Designing a minibinder against ribosomal RNA small subunit methyltransferase G

The target is ribosomal RNA small subunit methyltransferase G from Actinomycetota, possibly a single domain of it.

Target sequence: MTNVSRETAVLTAYPEAKTGLTNFARILETTAIERGLLGPGEAPKVWDRHIGNSIVLETLIPEGCSLIDIGTGAGLPGIALGIIRPDLAVRLIEPKQRGVEFLEETINLLGLTNIQIHRARAEEMHGQLVADVVTARAVASVAQLIAWGEPLMEHHGKLVLLKGEKADIELAEAKPTMRKHGLILDEVVFLGEGLLLEPTRAVVLNRK

Starting binder, 79 residues: DEEEVLKFFEENIEFMRNAKDYSARDLQRQFRRFKALFRVLNEPGFSEKFPDIKKDFEKELKKFEKKVKKEMKKAKKKR

The two are predicted to dock like this:
Amino acid sequence: MTNVSRETAVLTAYPEAKTGLTNFARILETTAIERGLLGPGEAPKVWDRHIGNSIVLETLIPEGCSLIDIGTGAGLPGIALGIIRPDLAVRLIEPKQRGVEFLEETINLLGLTNIQIHRARAEEMHGQLVADVVTARAVASVAQLIAWGEPLMEHHGKLVLLKGEKADIELAEAKPTMRKHGLILDEVVFLGEGLLLEPTRAVVLNRK
Amino acid sequence: DEEEVLKFFEENIEFMRNAKDYSARDLQRQFRRFKALFRVLNEPGFSEKFPDIKKDFEKELKKFEKKVKKEMKKAKKKR
Repeated sequence: MTNVSRETAVLTAYPEAKTGLTNFARILETTAIERGLLGPGEAPKVWDRHIGNSIVLETLIPEGCSLIDIGTGAGLPGIALGIIRPDLAVRLIEPKQRGVEFLEETINLLGLTNIQIHRARAEEMHGQLVADVVTARAVASVAQLIAWGEPLMEHHGKLVLLKGEKADIELAEAKPTMRKHGLILDEVVFLGEGLLLEPTRAVVLNRK
Repeated sequence: DEEEVLKFFEENIEFMRNAKDYSARDLQRQFRRFKALFRVLNEPGFSEKFPDIKKDFEKELKKFEKKVKKEMKKAKKKR
């Protein structure tokens, strides 16, 4: 039985991004781990759990729109999306200097011109930056991500959250926060069927 | 490499063949992705290397499209 590596699956599905994604994977497997932005055990998971998990969000992102990635860390999902979607105007929000240095070096090494970095906490960008799509990986509760992300949404924007198996519990607990921020649940969707080993769960919130 | 690529397309054919219990929106999203994969198969380097899988993929993609249209009609009737 032949097993398909996630590297092969991703590169087959995104042939125009082959060089960019391969170089980013190498940076994640080495520099990101060396600088503590990814754990040492993450190297074998880069193509599935980091790159693959990030790029499948592209199906939720309209052509030519602006995108904010809150607390991007090692550039996930923001850099991965910027590589496969040069049409996006990507903004990375990262508070820690070590993270910003890594992101700047990575963007320069990859030759990316559609990504900007803001060294800030999300709250510091409220009233200063907005985007059509605001995304975040599951580093905080849904309620907290709403508080950080809703003020960064364009008027007709959406918030797209990558969440684990506790998404339903977190959504139930976030209902008062959703009401306070004028957001409604659009969908909980599983992405990456036929590409990922396990689908990625995304929570999509819209303005009322 | 080529064997893995072939297997990747076979896995996606199998997914299309067996997809069940997805919402109309999910199926539409999946259909767009499968159309993008089919465009990859139509590139000269792929189509000449994998003629049988290209034929099978196209057949299953057409069946999948009918499934999407069916679920779209159901979703409209329930509103």

The target's site includes an N-terminal loop and helix (T2 to E16), a helical patch (E58 to L60), and a strand and loop (D186 to L195). Two binder helices and their connecting loop face it. All structures and binding effects here are inferred by computation, not observed. Each trial edits the binder of the incumbent, the best design so far.

Trial 1. In the binder's first helix, F8 rests against target V4, A9, T12 and L195, while N12 hydrogen-bonds to the backbone of target G194. How does the F8E/N12A variant bind compared with the incumbent?

Prediction: Far more weakly, with no reliable placement. A charge in a largely nonpolar patch and a lost hydrogen bond could each contribute.

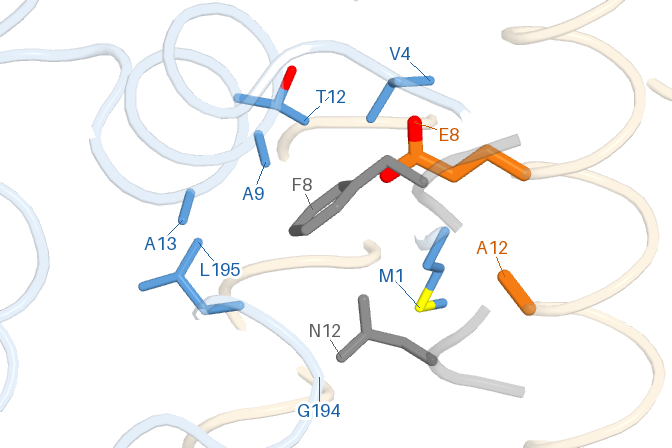
F8E and N12A near target V4, A9, T12, G194 and L195, with old side chains gray, new ones orange and target residues blue. Only one of the repeated predictions is pictured each time, with dashes for its possible hydrogen bonds; the description keeps to bonds found in a majority of the models.

Trial 2. Binder R29, in the second helix, touches target T59 and L60 and forms a salt bridge with E187. Would R29Y tighten or loosen the grip?

Prediction: Loosen it. Tyrosine adds contact with target V189 and L191 and hydrogen-bonds to E187, but these gains apparently cannot replace the charge pairing.

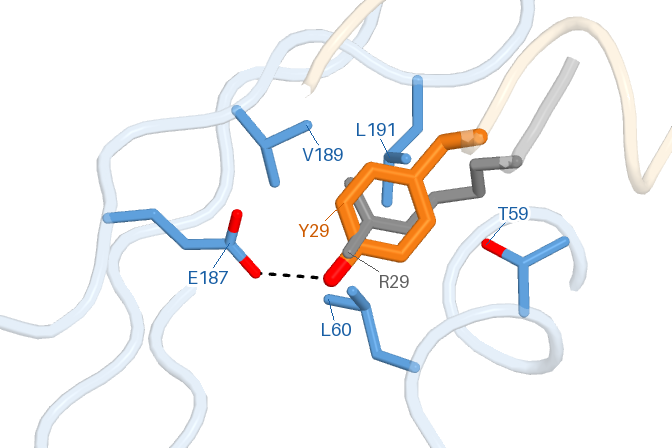
R29Y beside target T59, L60, E187, V189 and L191.

Trial 3. Binder V5, in the first helix, grazes target T8 and T12. How does V5Y change affinity?

Prediction: Probably lowers it sharply, and no dependable pose emerges. The ring may be too bulky for this spot.

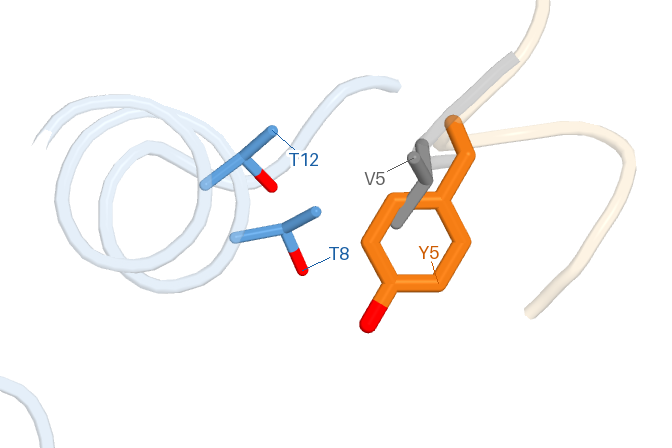
V5Y beside target T8 and T12.

Trial 4. Binder E4 lies against target V4 and T8 and hydrogen-bonds to S5 and T8. Binder E11 skims target V4 and R6. Is the E4H/E11V variant going to bind worse?

Prediction: Yes, worse. Histidine retains only contact with target T8, and valine just brushes G194. The lost hydrogen bonds are a plausible cause, though the edits are not separated.

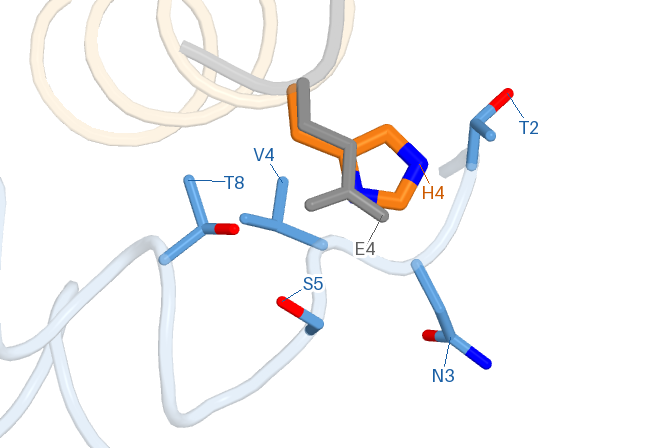
E4H near target V4, S5 and T8.

Trial 5. Binder K7 touches target V4, and binder D26 sits near the similarly charged target E187. How does K7Q/D26E compare with the incumbent?

Prediction: It binds about as well and is not kept. Glutamine preserves the contact with target V4, suggesting that charge is dispensable there, while glutamate finds no lasting partner.

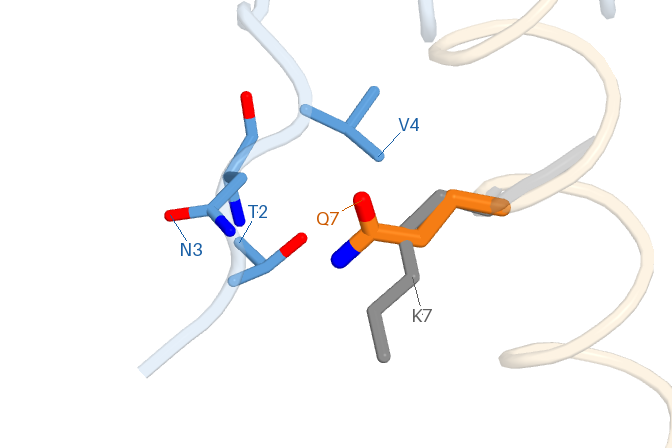
K7Q near target T2, N3 and V4.

Trial 6. Binder E11 has only glancing contact with target V4 and R6. Would E11W tighten or loosen the grip?

Prediction: Neither, likely, so the incumbent stays. Tryptophan reaches target M1 and G194, while binder R29 loses target L60. Covering a possibly mobile chain end may be worth little.

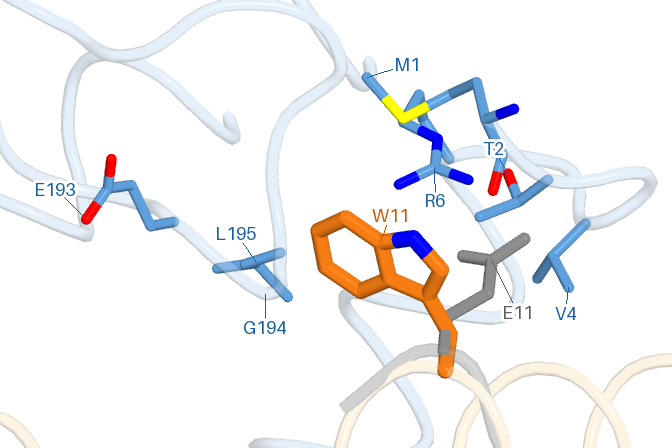
E11W near target M1, V4, R6 and G194.

Trial 7. Binder F8 covers target V4, A9, T12 and L195, and binder D26 neighbors target E187. How does F8M/D26W change affinity?

Prediction: Probably lowers it greatly, leaving the pose uncertain. Flexible methionine may be a poor substitute for a flat ring, or tryptophan may crowd the target's strand.

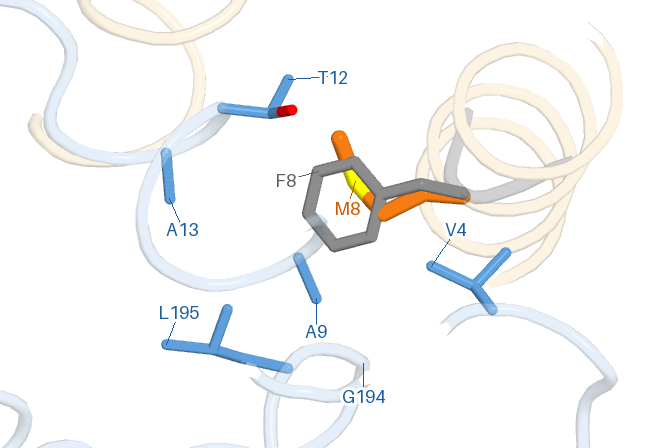
F8M near target V4, A9, T12 and L195.

Trial 8. F8P alters the same binder position, and Y22W replaces a loop tyrosine that touches and hydrogen-bonds to target E193. Is this variant going to bind worse?

Prediction: Yes, far worse, without a trustworthy pose. Proline removes the ring and may distort the helix, while tryptophan lacks tyrosine's hydroxyl.

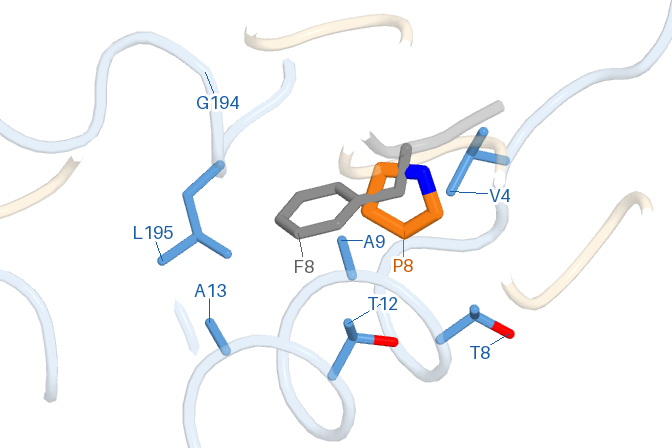
F8P near target V4, A9, T12 and L195, with the variant laid onto the earlier design's pose.

Trial 9. Binder E4 hydrogen-bonds to target S5 and T8, and binder R33, in the second helix, to the backbone of target E193. How does E4R/R33M compare with the incumbent?

Prediction: It binds much more weakly and cannot be placed with confidence. Arginine cannot accept hydrogen bonds as glutamate does, and methionine cannot donate them. Either change could be responsible.

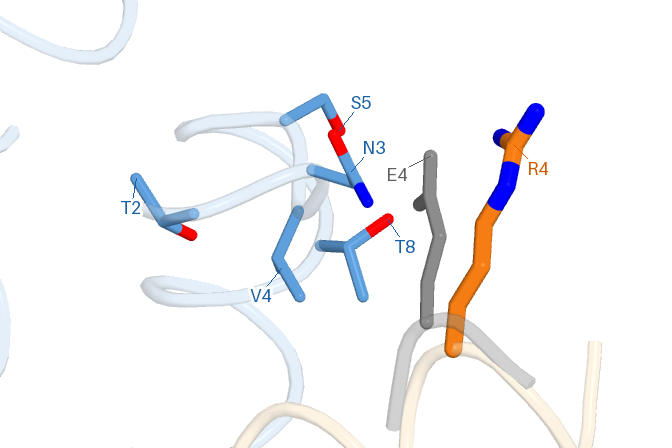
E4R near target V4, S5 and T8.

Trial 10. Binder E3 grazes target T2, and binder D26 lies close to target E187. Would E3R/D26Y tighten or loosen the grip?

Prediction: Loosen it. Arginine makes no consistent contact, and tyrosine only skims target F190 and E193. These contacts do not explain the decline.

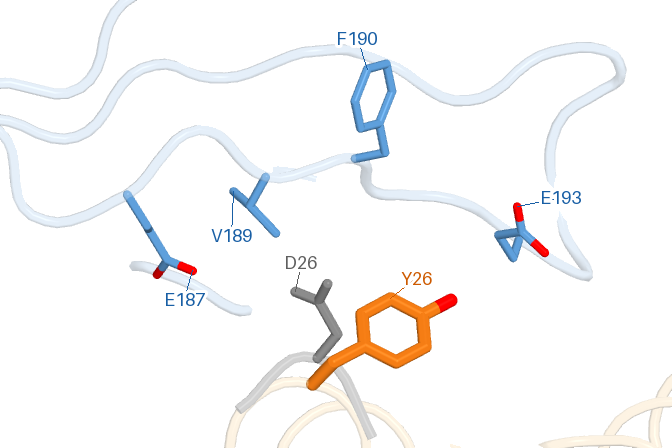
D26Y near target E187, F190 and E193.

Trial 11. Binder D26 and R29 both face target E187, one with like charge and the other in a salt bridge. How does D26L/R29Y change affinity?

Prediction: Probably lowers it. Leucine brushes target V189 and F190, while tyrosine contacts L60, V189 and L191 and hydrogen-bonds to E187. Removing the neighboring acid does not rescue R29Y, which again suggests the salt bridge matters.

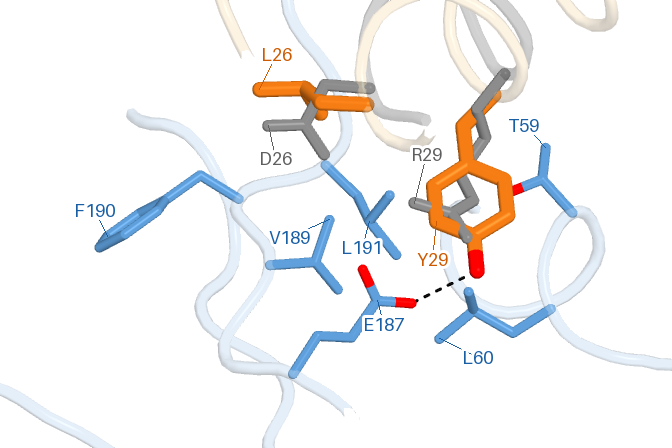
R29Y and D26L near target L60, E187, V189, F190 and L191.

Trial 12. Binder E3 hardly meets target T2, whereas binder F8 sits against target V4, A9, T12 and L195. Is E3D/F8A going to bind worse?

Prediction: Yes, much worse, with no reliable pose. Losing the ring seems a likelier cause than shortening a peripheral acid.

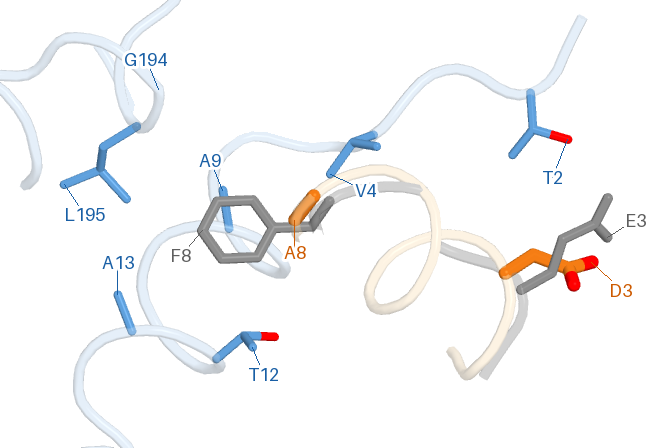
F8A and E3D near target T2, V4, A9, T12 and L195, with the variant laid onto the earlier design's pose.

Trial 13. Binder K7 touches target V4, while binder A36, in the second helix, has no regular target contact. How does K7Q/A36R compare with the incumbent?

Prediction: It binds more tightly, and both edits carry forward. Glutamine still touches target V4. Arginine reaches target Y14 and forms a salt bridge with E58, a plausible source of the gain given the neutral K7Q/D26E result, though A36R is not tested alone.

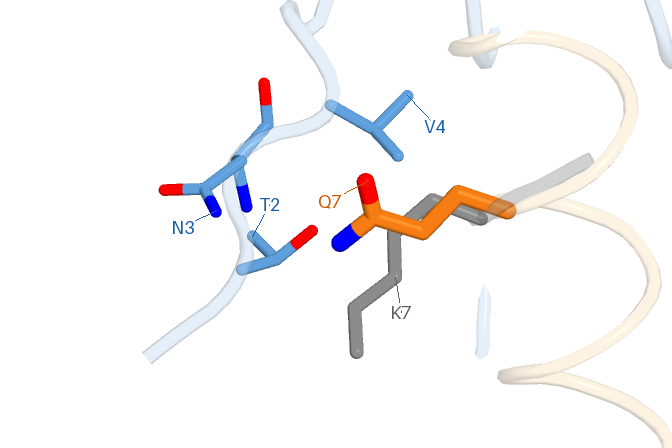
K7Q near target T2, N3 and V4.

Trial 14. In the first helix, binder V5 grazes target T8 and T12, and binder F15 leans on target E193. Would V5I/F15L tighten or loosen the grip?

Prediction: Tighten it, making this the new incumbent. Both replacements keep the old contacts. Binder Q30 gains a hydrogen bond to the backbone of target E193, while binder Y22 packs less against that residue. The fit may shift favorably, but neither edit can be singled out.

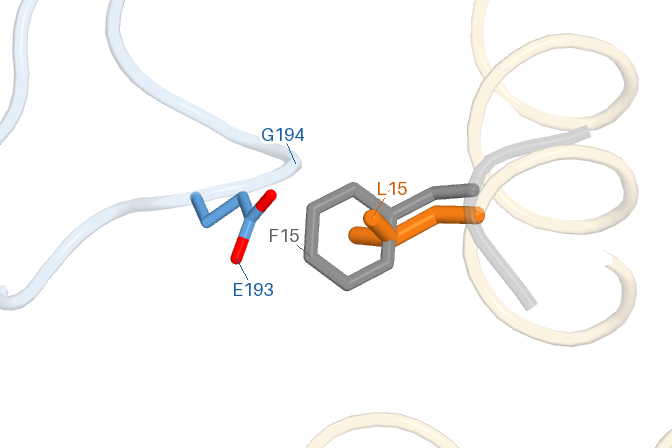
F15L beside target E193 and G194.

Trial 15. Binder Y22 hydrogen-bonds to target E193, and binder R25 forms salt bridges with target D186 and E187. How does Y22K/R25K change affinity?

Prediction: Probably leaves it about unchanged, so neither edit is kept. Binder K22 pairs with target E193, and K25 with D186, but the bridge from position 25 to E187 and binder Q30's hydrogen bond disappear. Gains and losses may cancel.

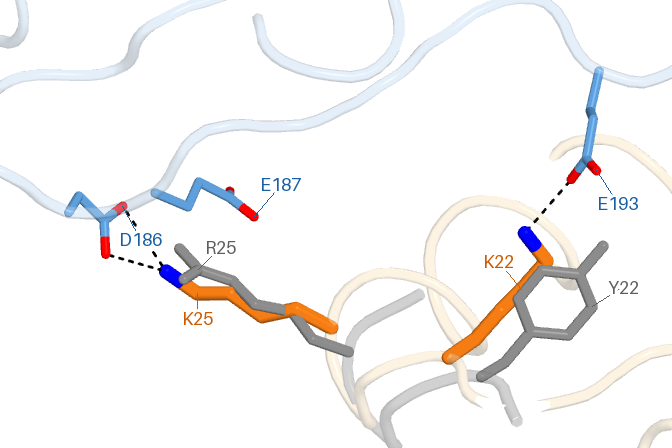
R25K and Y22K near target D186, E187 and E193.

Trial 16. Binder F8 still covers target V4, A9, T12 and L195, and binder Y22 bonds to target E193. Is F8A/Y22N going to bind worse?

Prediction: Yes, far worse. Alanine reaches only target V4 and T12, asparagine has no stable partner, and binder N12 loses target G194. The smaller side chains seem to leave the interface underfilled.

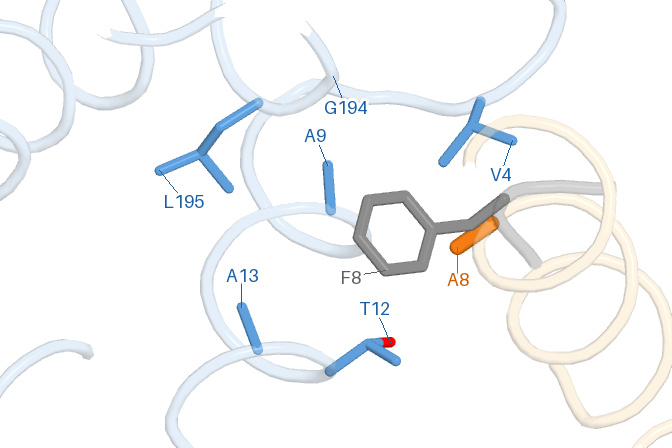
F8A near target V4, A9, T12 and L195.

Trial 17. Binder F8 occupies that same patch, and binder Q30 hydrogen-bonds to the backbone of target E193. How does F8W/Q30H compare with the incumbent?

Prediction: It binds more weakly. Tryptophan trades target L195 for A13 and a hydrogen bond to the G194 backbone, while histidine only skims E193. Either a poorer ring fit or the lost glutamine bond could explain this.

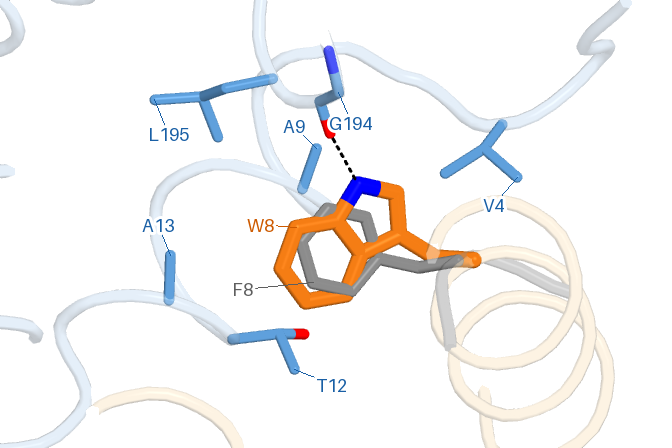
F8W near target V4, A9, T12, A13, G194 and L195.

Trial 18. Binder R33 hydrogen-bonds to the backbone of target E193 and touches G194. Would R33F tighten or loosen the grip?

Prediction: Tighten it, and the edit is kept. Phenylalanine gives up the hydrogen bond but lies against target G194 and L195, and binder R36 gains a salt bridge with target E16. A flat, nonpolar ring probably suits this glycine and leucine surface. The earlier R33M came with E4R, so it says little about methionine alone.

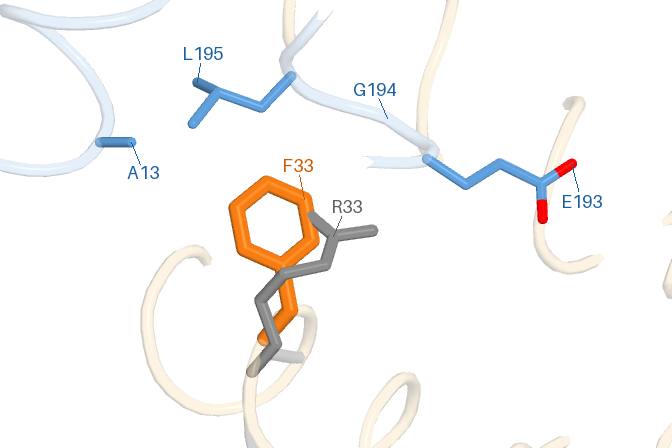
R33F beside target E193, G194 and L195.

The best design carries V5I, K7Q, F15L, R33F and A36R. It has a confidently modelled interface and is predicted to bind far better than the start.

Final sequence: DEEEILQFFEENIELMRNAKDYSARDLQRQFRFFKRLFRVLNEPGFSEKFPDIKKDFEKELKKFEKKVKKEMKKAKKKR

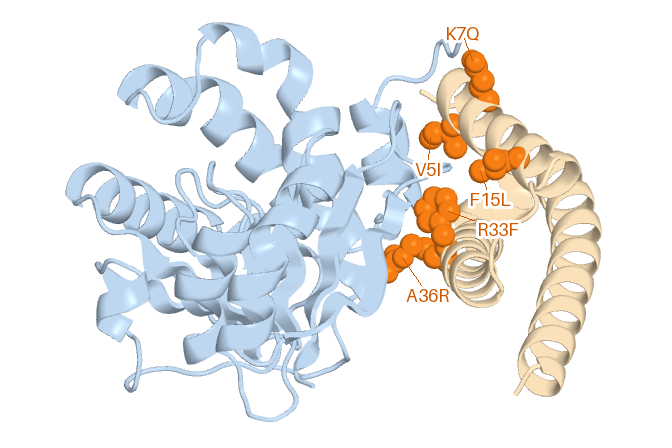
The final complex, with the target pale blue, the binder pale orange and side chains that differ from the start as orange spheres.

The predictions favor a nonpolar center bordered by polar partners. At binder position 8, they favor phenylalanine against target V4, A9 and T12: every replacement fares worse, though always alongside another edit. At position 33, they favor phenylalanine against target G194 and L195. Around these, the favored binder has E4 bonding to target S5 and T8, N12 and Q30 bonding to the backbone of target G194 and E193, and L15 and Y22 beside target E193.

They also favor positive side chains facing the target's acids: binder R25 and R29 at target D186 and E187, and binder R36 at target E16 and E58. Lysines at binder positions 22 and 25 appear tolerable together. The predictions argue against tyrosine at binder position 5 or 29 and, less conclusively, against replacing binder E4 or putting large hydrophobic side chains at position 26.